# Designing a minibinder against MobC

A single phenylalanine stands out on the surface targeted here: a flat aromatic ring among mostly aliphatic neighbours, on a helix that also carries several acidic residues. It belongs to MobC, a plasmid mobilization relaxosome protein from Megamonas, and the sequence used may be one domain of it. The binder is a 70-residue minibinder built mainly from two helices.

Target, MobC: MKKKSPRLQLNIRLTPEQNELIKQKLEQTQISKTQLIIDSINNNPIYIIPNLEQTISQIKYLGNKVNELSNKIETKDENTEKLLQEIQQGCDEFWQLLKSLKQEKQKQV

Starting binder: MEREIKELAEEFGERMKEILERLIEFLRRLLERLEGDEEFREEREEIRELIEEAEAAIEKLEELFEEISR

Here is the predicted structure of the unmutated complex.
Amino acid sequence: MKKKSPRLQLNIRLTPEQNELIKQKLEQTQISKTQLIIDSINNNPIYIIPNLEQTISQIKYLGNKVNELSNKIETKDENTEKLLQEIQQGCDEFWQLLKSLKQEKQKQV
Amino acid sequence: MEREIKELAEEFGERMKEILERLIEFLRRLLERLEGDEEFREEREEIRELIEEAEAAIEKLEELFEEISR
Repeated sequence: MKKKSPRLQLNIRLTPEQNELIKQKLEQTQISKTQLIIDSINNNPIYIIPNLEQTISQIKYLGNKVNELSNKIETKDENTEKLLQEIQQGCDEFWQLLKSLKQEKQKQV
Repeated sequence: MEREIKELAEEFGERMKEILERLIEFLRRLLERLEGDEEFREEREEIRELIEEAEAAIEKLEELFEEISR
């Protein structure tokens, strides 16, 4: 059985320039005003960056655990070492990129 | 001009998903090699846990892709 959610209204005041920008985006995308606002919020770095940081940390943790395991079992081959190096290098590179983006956002005051 | 975090997330997600899939394949082959080996019983359990954790990381990346695509 489906419950009907109440609908709410959001009122904002815009300059003519802000209004024209929104109209252009709506024409380009052919989506509703509501969807434009929700999509813009969902793409906000506030939500995306922390999720990416958590995922990077988990992947680095996995790489470290696999490295420890490979040493215990003495199963060191060149492919495994390359894979672990790719994990470490990729995570470090991407982590630095995220830090740079966070610094750019903080400078926008 | 502002860089889109969406593009960075997609690049990272695809790259890491491929790497995680290769890691899972390595772990599954290793688990198969150690099948029935009582000397490595604790390590076999650890390998199973790592596979599950790697699969969960892939699911998290896929969920992030779906959220970005909306």

The phenylalanine is the target's F94. Around it, the site combines greasy residues such as L52, I59, L62, V66, L83 and I87 with charged ones: K65 and K72 on one side, E86 and E93 on the other. In the starting model, binder helix 1 covers most of the greasy surface. L8 and F12 lie against F94, while R15 and R22 form salt bridges with E93 and E86. Binder helix 2 adds contacts around K65, L69 and L52.

Every structure and every outcome below is computed, not measured: the complexes are predicted models, judged at their interfaces. Whether any of these designs binds in reality is unknown. Each design is compared with the baseline, the best design so far, and a substitution is kept only when its design becomes the new baseline.

## M16→A

Q: Position 16 is in the middle of binder helix 1. What happens when its long, flexible methionine becomes a small alanine?

A: With M16→A, predicted binding is stronger, and this design becomes the baseline. M16 lies against the target's I59 and G90; A16 instead touches F94. Nearby, binder F12 gains T55 and I19 gains F94, though I19 gives up I87 and L64 gives up L52. A likely reason is size: a smaller side chain leaves more room for its neighbours at this crowded spot.

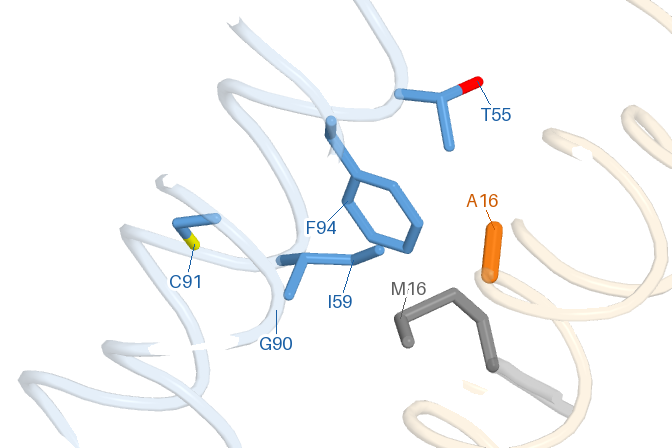
Close-up of M16→A, with the old side chain in gray, the new one in orange and target residues T55, I59, G90, C91 and F94 in blue. Dashes in these pictures mark polar contacts in a single prediction; a bond that most other predictions lack is treated as absent in the text.

## E43→Q

Q: Position 43 is on binder helix 2. Does it matter if its glutamate loses its charge and becomes glutamine?

A: The E43→Q substitution leaves predicted affinity about level, so the baseline stands. E43 touches the target's L69, K72 and I73 and forms a salt bridge with K72. Q43 keeps L69 and I73 but loses the salt bridge. The charge pair probably contributes little here.

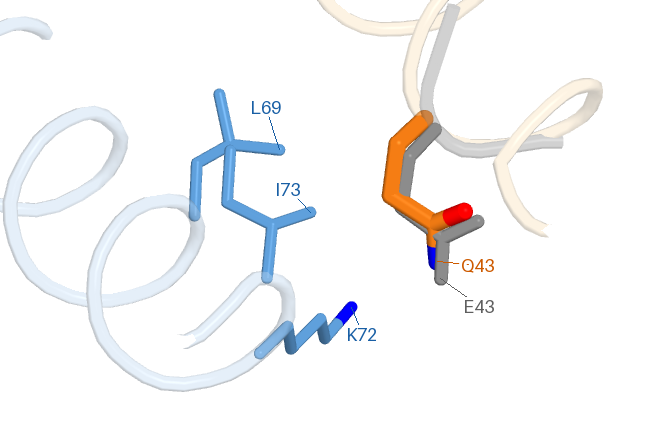
Close-up of E43→Q, with target residues L69, K72 and I73 drawn.

## L30→A

Q: Leucine 30 sits towards the far end of binder helix 1. How does the design fare if it is cut back to alanine?

A: L30→A makes no real difference to predicted binding, and the baseline is unchanged. L30 packs against the target's I73, a contact that A30 almost entirely loses. Elsewhere, binder E53 gains a hydrogen bond to Q58, while K60 loses one to Q54 and L64 loses N51. The small change suggests that little depends on leucine's bulk at this edge.

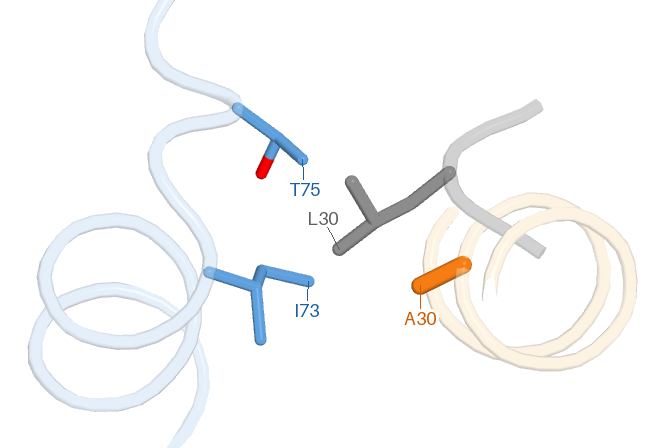
Close-up of L30→A, with target residues I73 and T75 drawn.

## L50→E

Q: Position 50 is on binder helix 2, and the target has a lysine nearby. Is glutamate a good replacement for leucine?

A: L50→E is expected to be a weaker binder, so it is not carried forward. L50 rests on the target's L62 and K65. E50 still touches both and adds a hydrogen bond to Y61, yet the design loses ground. Placing a charged group against greasy L62 probably costs more than the new polar contact returns.

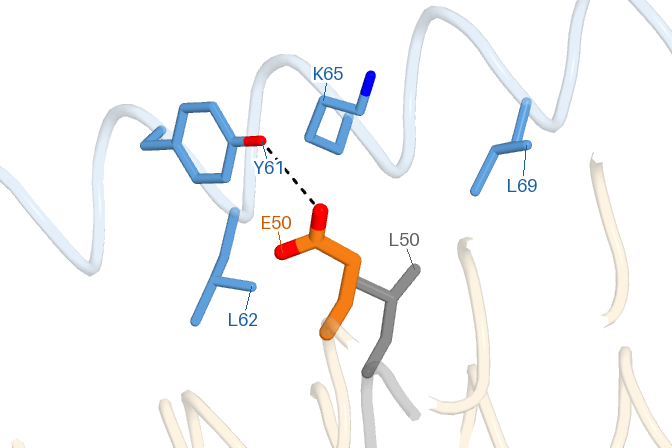
Close-up of L50→E, with target residues Y61, L62, K65 and L69 drawn.

## L27→F

Q: Leucine 27 is on binder helix 1. What does a larger, aromatic phenylalanine do in its place?

A: L27→F is predicted to boost binding, and it joins M16→A in the baseline. L27 makes only glancing contact with the target's V66 and L69, whereas F27 packs firmly against V66. The one contact lost elsewhere is between binder L64 and N51. The larger ring plausibly covers greasy surface that leucine is too small to reach.

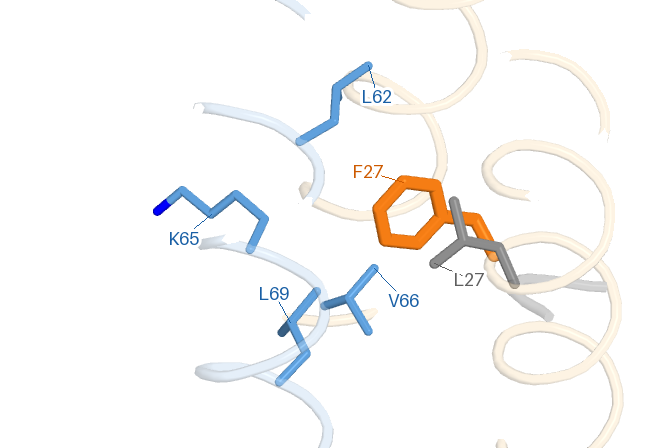
Close-up of L27→F, with target residues L62, K65, V66 and L69 drawn.

## L8→F, I19→S and E53→D

Q: Two of these substitutions are on binder helix 1 and one, E53→D, is on helix 2. What is their combined effect?

A: Together, L8→F, I19→S and E53→D bring a large predicted loss, and the baseline stays. F8 keeps the target's L101 but drops L97. S19 merely grazes F94, where I19 packs well, and D53, like E53, has only marginal contact. The binder also shifts in the model, and I5 loses P45 and E104 while F12 loses L52. A small polar serine suits greasy F94 poorly, which may contribute, but the three effects cannot be separated.

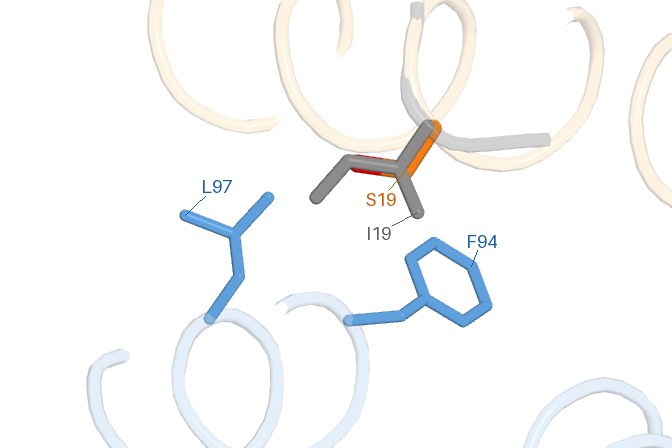
Close-up of I19→S, the old binder laid onto the new pose, with target residues F94 and L97 drawn.

## E10→I

Q: Position 10 is also on binder helix 1. Would a greasy isoleucine there do more than glutamate?

A: For E10→I, predicted affinity is essentially the same, and the baseline holds. Neither E10 nor I10 has a lasting contact with the target. Binder I19 gains I59 and I5 loses E104, with no clear net effect. A side chain that does not meet the target has little to offer directly, whatever its chemistry.

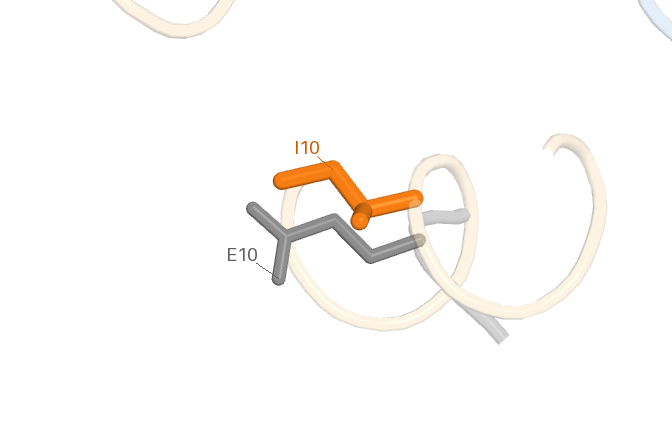
Close-up of E10→I, with no target residue close enough to be drawn.

## F26→L

Q: Phenylalanine 26 is on the same helix. Can the smaller, non-aromatic leucine stand in for it?

A: F26→L is predicted to diminish binding, and F26 stays. F26 packs against the target's V66, T80 and L83; L26 meets E86 and I87 instead. The binder shifts in the model: L8 gains E104, F12 gains L98 and R15 gains L97, but I5 loses L101 and E104, and F12 loses T55. Leucine probably lacks the bulk to fill the place of the ring.

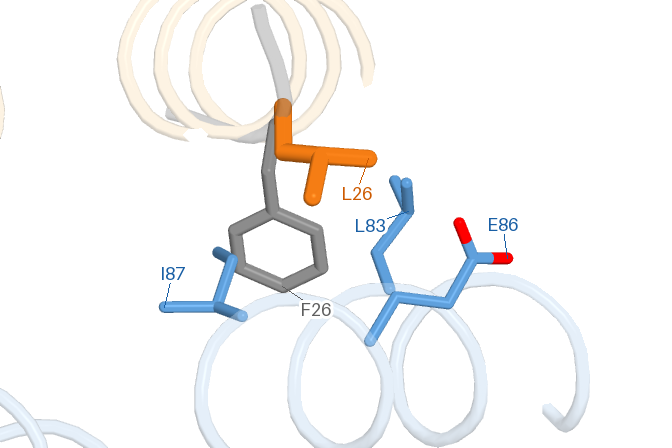
Close-up of F26→L, the old binder laid onto the new pose, with target residues L83, E86 and I87 drawn.

## I19→Y, L30→Y and A54→P

Q: This design places tyrosines at positions 19 and 30 of binder helix 1 and a proline at position 54 of helix 2. How does it compare with the baseline?

A: The combination of I19→Y, L30→Y and A54→P is expected to be a far weaker binder, and none of it is kept. The new side chains do find contacts: Y19 meets the target's I59 and I87, Y30 touches L69 and hydrogen-bonds to S70, and P54 reaches L62. However, I19's contact with F94 is gone, and I5 loses L101 and E104. Proline is generally a poor fit inside a helix, which may matter here, though no single substitution can be blamed.

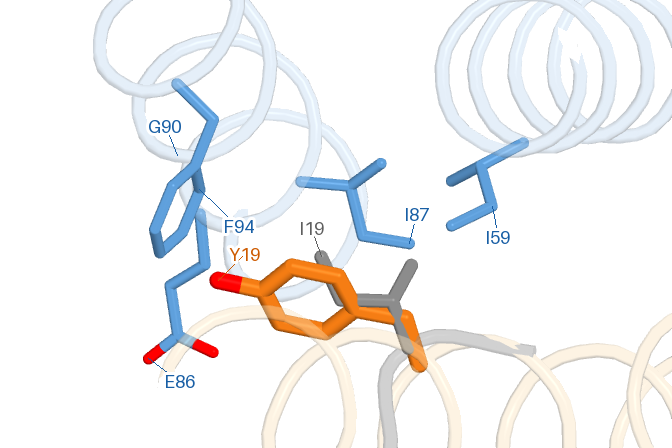
Close-up of I19→Y, with target residues I59, E86, I87, G90 and F94 drawn.

## I5→A, F26→L and L50→S

Q: Three greasy binder residues shrink at once, two on helix 1 and L50 on helix 2. What follows?

A: With I5→A, F26→L and L50→S together, predicted binding is weaker, and the baseline remains. A5 keeps the target's P45 and gains N43 but loses L101 and E104. L26 holds L83 and picks up E86 and I87 while giving up V66 and T80. S50 loses Y61 and only brushes L62 and K65. The binder shifts in the model as well. Less greasy bulk is a reasonable explanation; F26→L alone is already unfavourable, so the shares of the other two remain unclear.

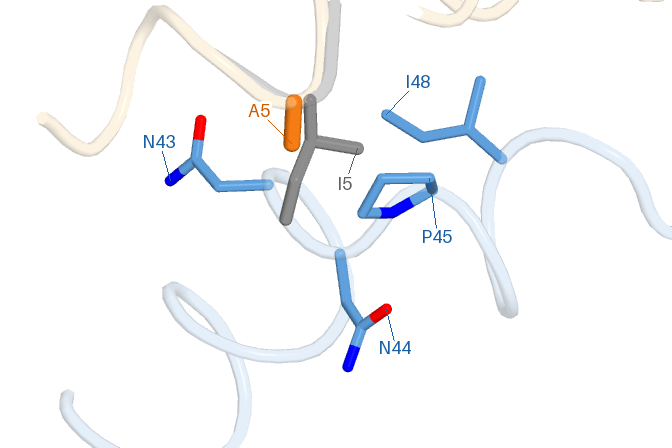
Close-up of I5→A, the old binder laid onto the new pose, with target residues N43, N44, P45 and I48 drawn.

## L64→T

Q: Leucine 64 lies near the end of binder helix 2. What does the more polar threonine do there?

A: L64→T gives no meaningful change in predicted affinity, so the baseline stands. L64 touches the target's Y47; T64 packs against I48 and hydrogen-bonds to N51. The new polar contact may simply make up for the lost greasy one.

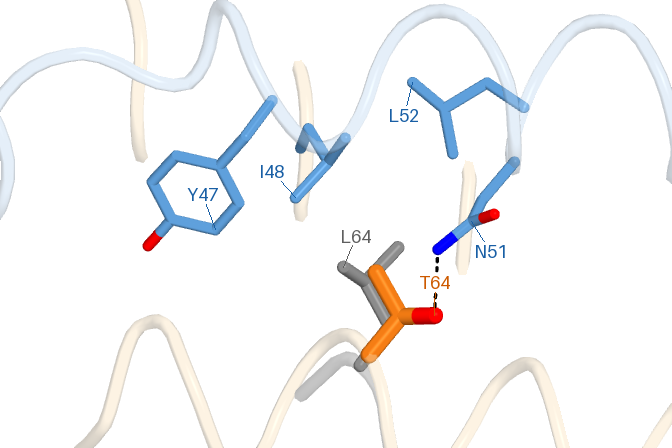
Close-up of L64→T, with target residues Y47, I48, N51 and L52 drawn.

## R22→M

Q: Arginine 22 is on binder helix 1. What if the uncharged methionine replaces it?

A: R22→M is predicted to bind about as well as the baseline, which does not change. R22 forms a salt bridge with the target's E86, while M22 packs along L83, E86 and I87. R15 also loses its salt bridge with E93 but gains L97. Greasy contact seems able to offset a lost charge pair at position 22.

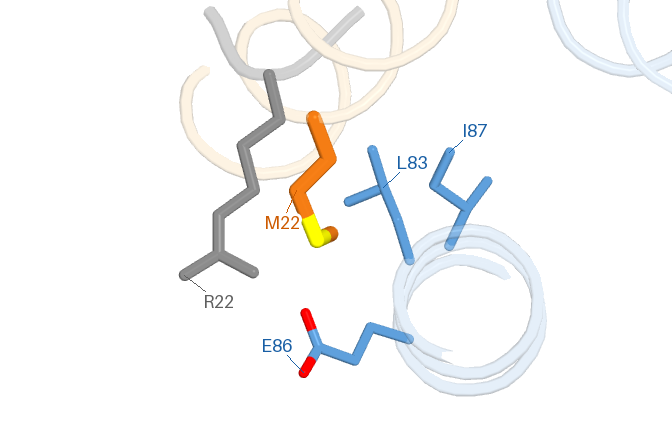
Close-up of R22→M, with target residues L83, E86 and I87 drawn.

## M1→R, K6→R and A9→T

Q: These three substitutions lie at or near the start of the binder. Do they add anything?

A: M1→R, K6→R and A9→T together leave predicted binding much as it was, and the baseline is kept. M1 scarcely meets the target's Q108, and R1 has no lasting contact. Position 6 grazes N43 before and after, and T9 adds only a faint touch on L52 to the one on I48. With so little contact to alter, a small effect is unsurprising.

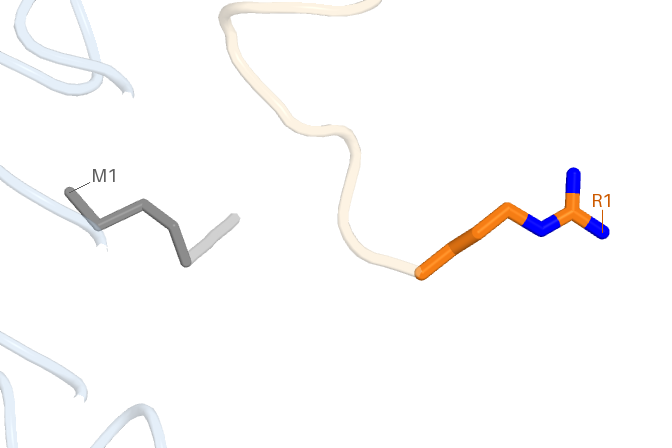
Close-up of M1→R, the old binder laid onto the new pose, with no target residue close enough to be drawn.

## L64→M

Q: Position 64 again, now with methionine, which is greasy like leucine but more flexible. Does this help?

A: Predicted affinity barely moves with L64→M, and the baseline stays in place. L64's contact with the target's Y47 gives way to contacts with I48, N51 and L52. The additional contacts bring no predicted gain, and the contacts alone do not explain why.

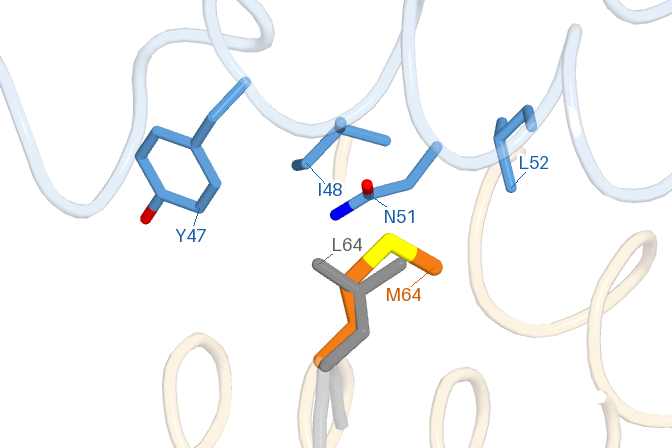
Close-up of L64→M, with target residues Y47, I48, N51 and L52 drawn.

## F12→L, L23→S and E46→M

Q: F12 and L23 are on binder helix 1, and E46 is on helix 2. What do these substitutions do as a set?

A: F12→L, L23→S and E46→M together come out about even with the baseline, which is retained. L12 keeps the target's F94 and L97 and gains L98, but loses L52, T55 and I56. S23 keeps L62 and loses I87. M46 swaps a salt bridge with K65 for packing on K65 and L69. Gains and losses may cancel, but this design cannot show which substitution does what.

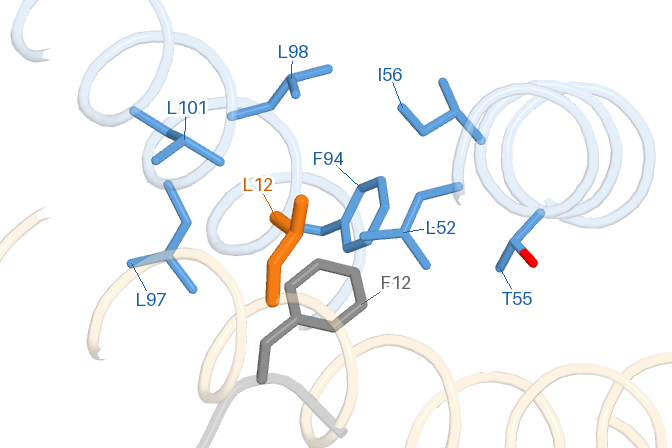
Close-up of F12→L, with target residues L52, T55, I56, F94, L97, L98 and L101 drawn.

## L20→F, L23→M and F40→Y

Q: Two substitutions on binder helix 1 join F40→Y in the loop between the helices. Where does this design land?

A: L20→F, L23→M and F40→Y bring a predicted gain, and all three enter the baseline. L20 touches only the target's I59; F20 spreads across T55, Q58, I59 and L62. M23 keeps L62 and I87 and adds V66, while Y40 stays on I73 as F40 does. The larger ring at position 20 is a plausible contributor, but the gain belongs to the set.

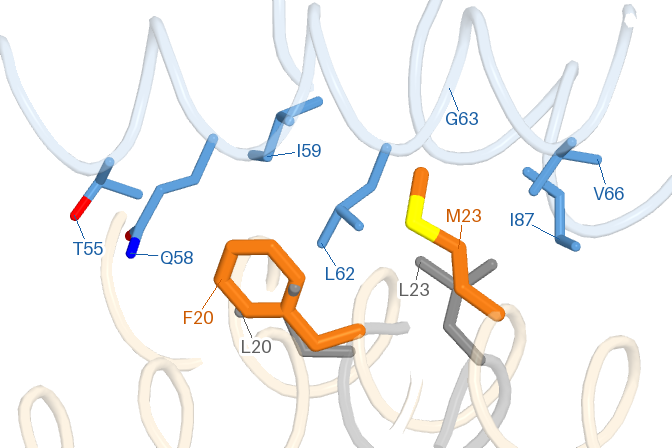
Close-up of L23→M and L20→F, with target residues T55, Q58, I59, L62, G63, V66 and I87 drawn.

## F26→L on the updated baseline

Q: The residues around position 26 have changed. Does leucine fare differently there now?

A: F26→L is now expected to be a much weaker binder, and F26 is kept. F26 packs against the target's V66, S70, T80, L83 and L84; L26 has only E86 and I87. F12 also loses F94, and R15 loses its salt bridge with E93. As before, the loss of aromatic bulk is the likely cause.

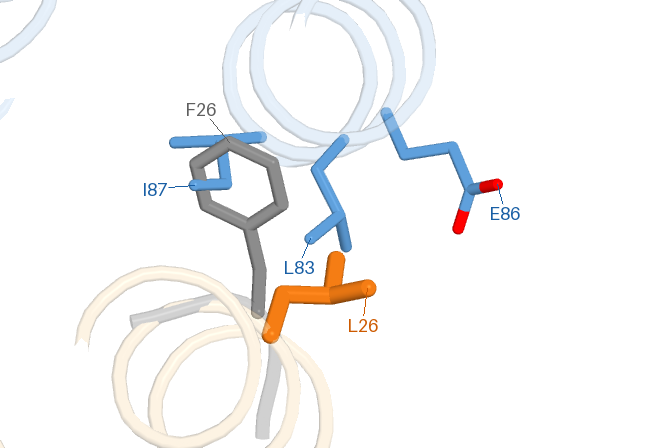
Close-up of F26→L, the old binder laid onto the new pose, with target residues L83, E86 and I87 drawn.

## I19→L, R22→K and E43→Q

Q: Here are three conservative substitutions, two on binder helix 1 and one on helix 2. Do they shift the balance?

A: I19→L, R22→K and E43→Q leave predicted binding roughly unchanged, so the baseline stands. L19 keeps the target's I59, G90 and C91, trading F94 for I87. K22 retains the salt bridge with E86, whereas Q43 loses its contact with K72. Similar size and chemistry at positions 19 and 22 probably account for the small effect.

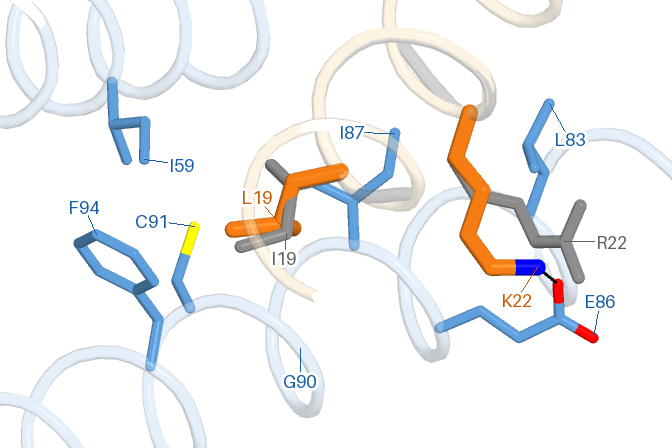
Close-up of I19→L and R22→K, with target residues I59, L83, E86, I87, G90, C91 and F94 drawn.

## The best design

The best design is the baseline that carries M16→A, L20→F, L23→M, L27→F and F40→Y. It is predicted to be a far stronger binder than the starting design.

Best binder: MEREIKELAEEFGERAKEIFERMIEFFRRLLERLEGDEEYREEREEIRELIEEAEAAIEKLEELFEEISR

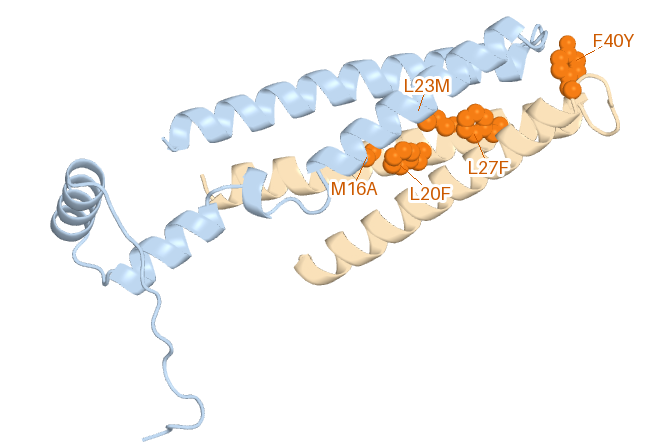
The whole final complex, target in pale blue and binder in pale orange, with the side chains that differ from the start shown as orange spheres.

## What this target wants from a binder

The predictions favor a greasy, well-filled binder helix 1. Position 26 gives the firmest lesson: it wants phenylalanine against the target's V66, T80 and L83, and leucine is unfavourable each time it appears. Position 27 also favors phenylalanine over leucine, next to V66, while position 16 favors small alanine over methionine. Large side chains are therefore not best everywhere.

Phenylalanine at 20, methionine at 23 and tyrosine at 40 are favored as a set, without proof for any one alone. Position 19 appears to suit an aliphatic side chain near I59 and F94: leucine is tolerated in a mixed design, while serine and tyrosine appear only in combinations that fare badly. On binder helix 2, position 50 should stay greasy against L62. Glutamate there is unfavourable by itself, and serine falls within a weaker combination.

Charge is less decisive. Arginine at 22 can pair with E86, but methionine does about as well, and losing the charge at 43 costs little. Positions 10 and 64 also tolerate change, as does 30 when cut to alanine.

The things to avoid are shrinking F26, putting a charge at position 50 and, more tentatively, placing proline within helix 2. These remain predictions, to be tested by experiment.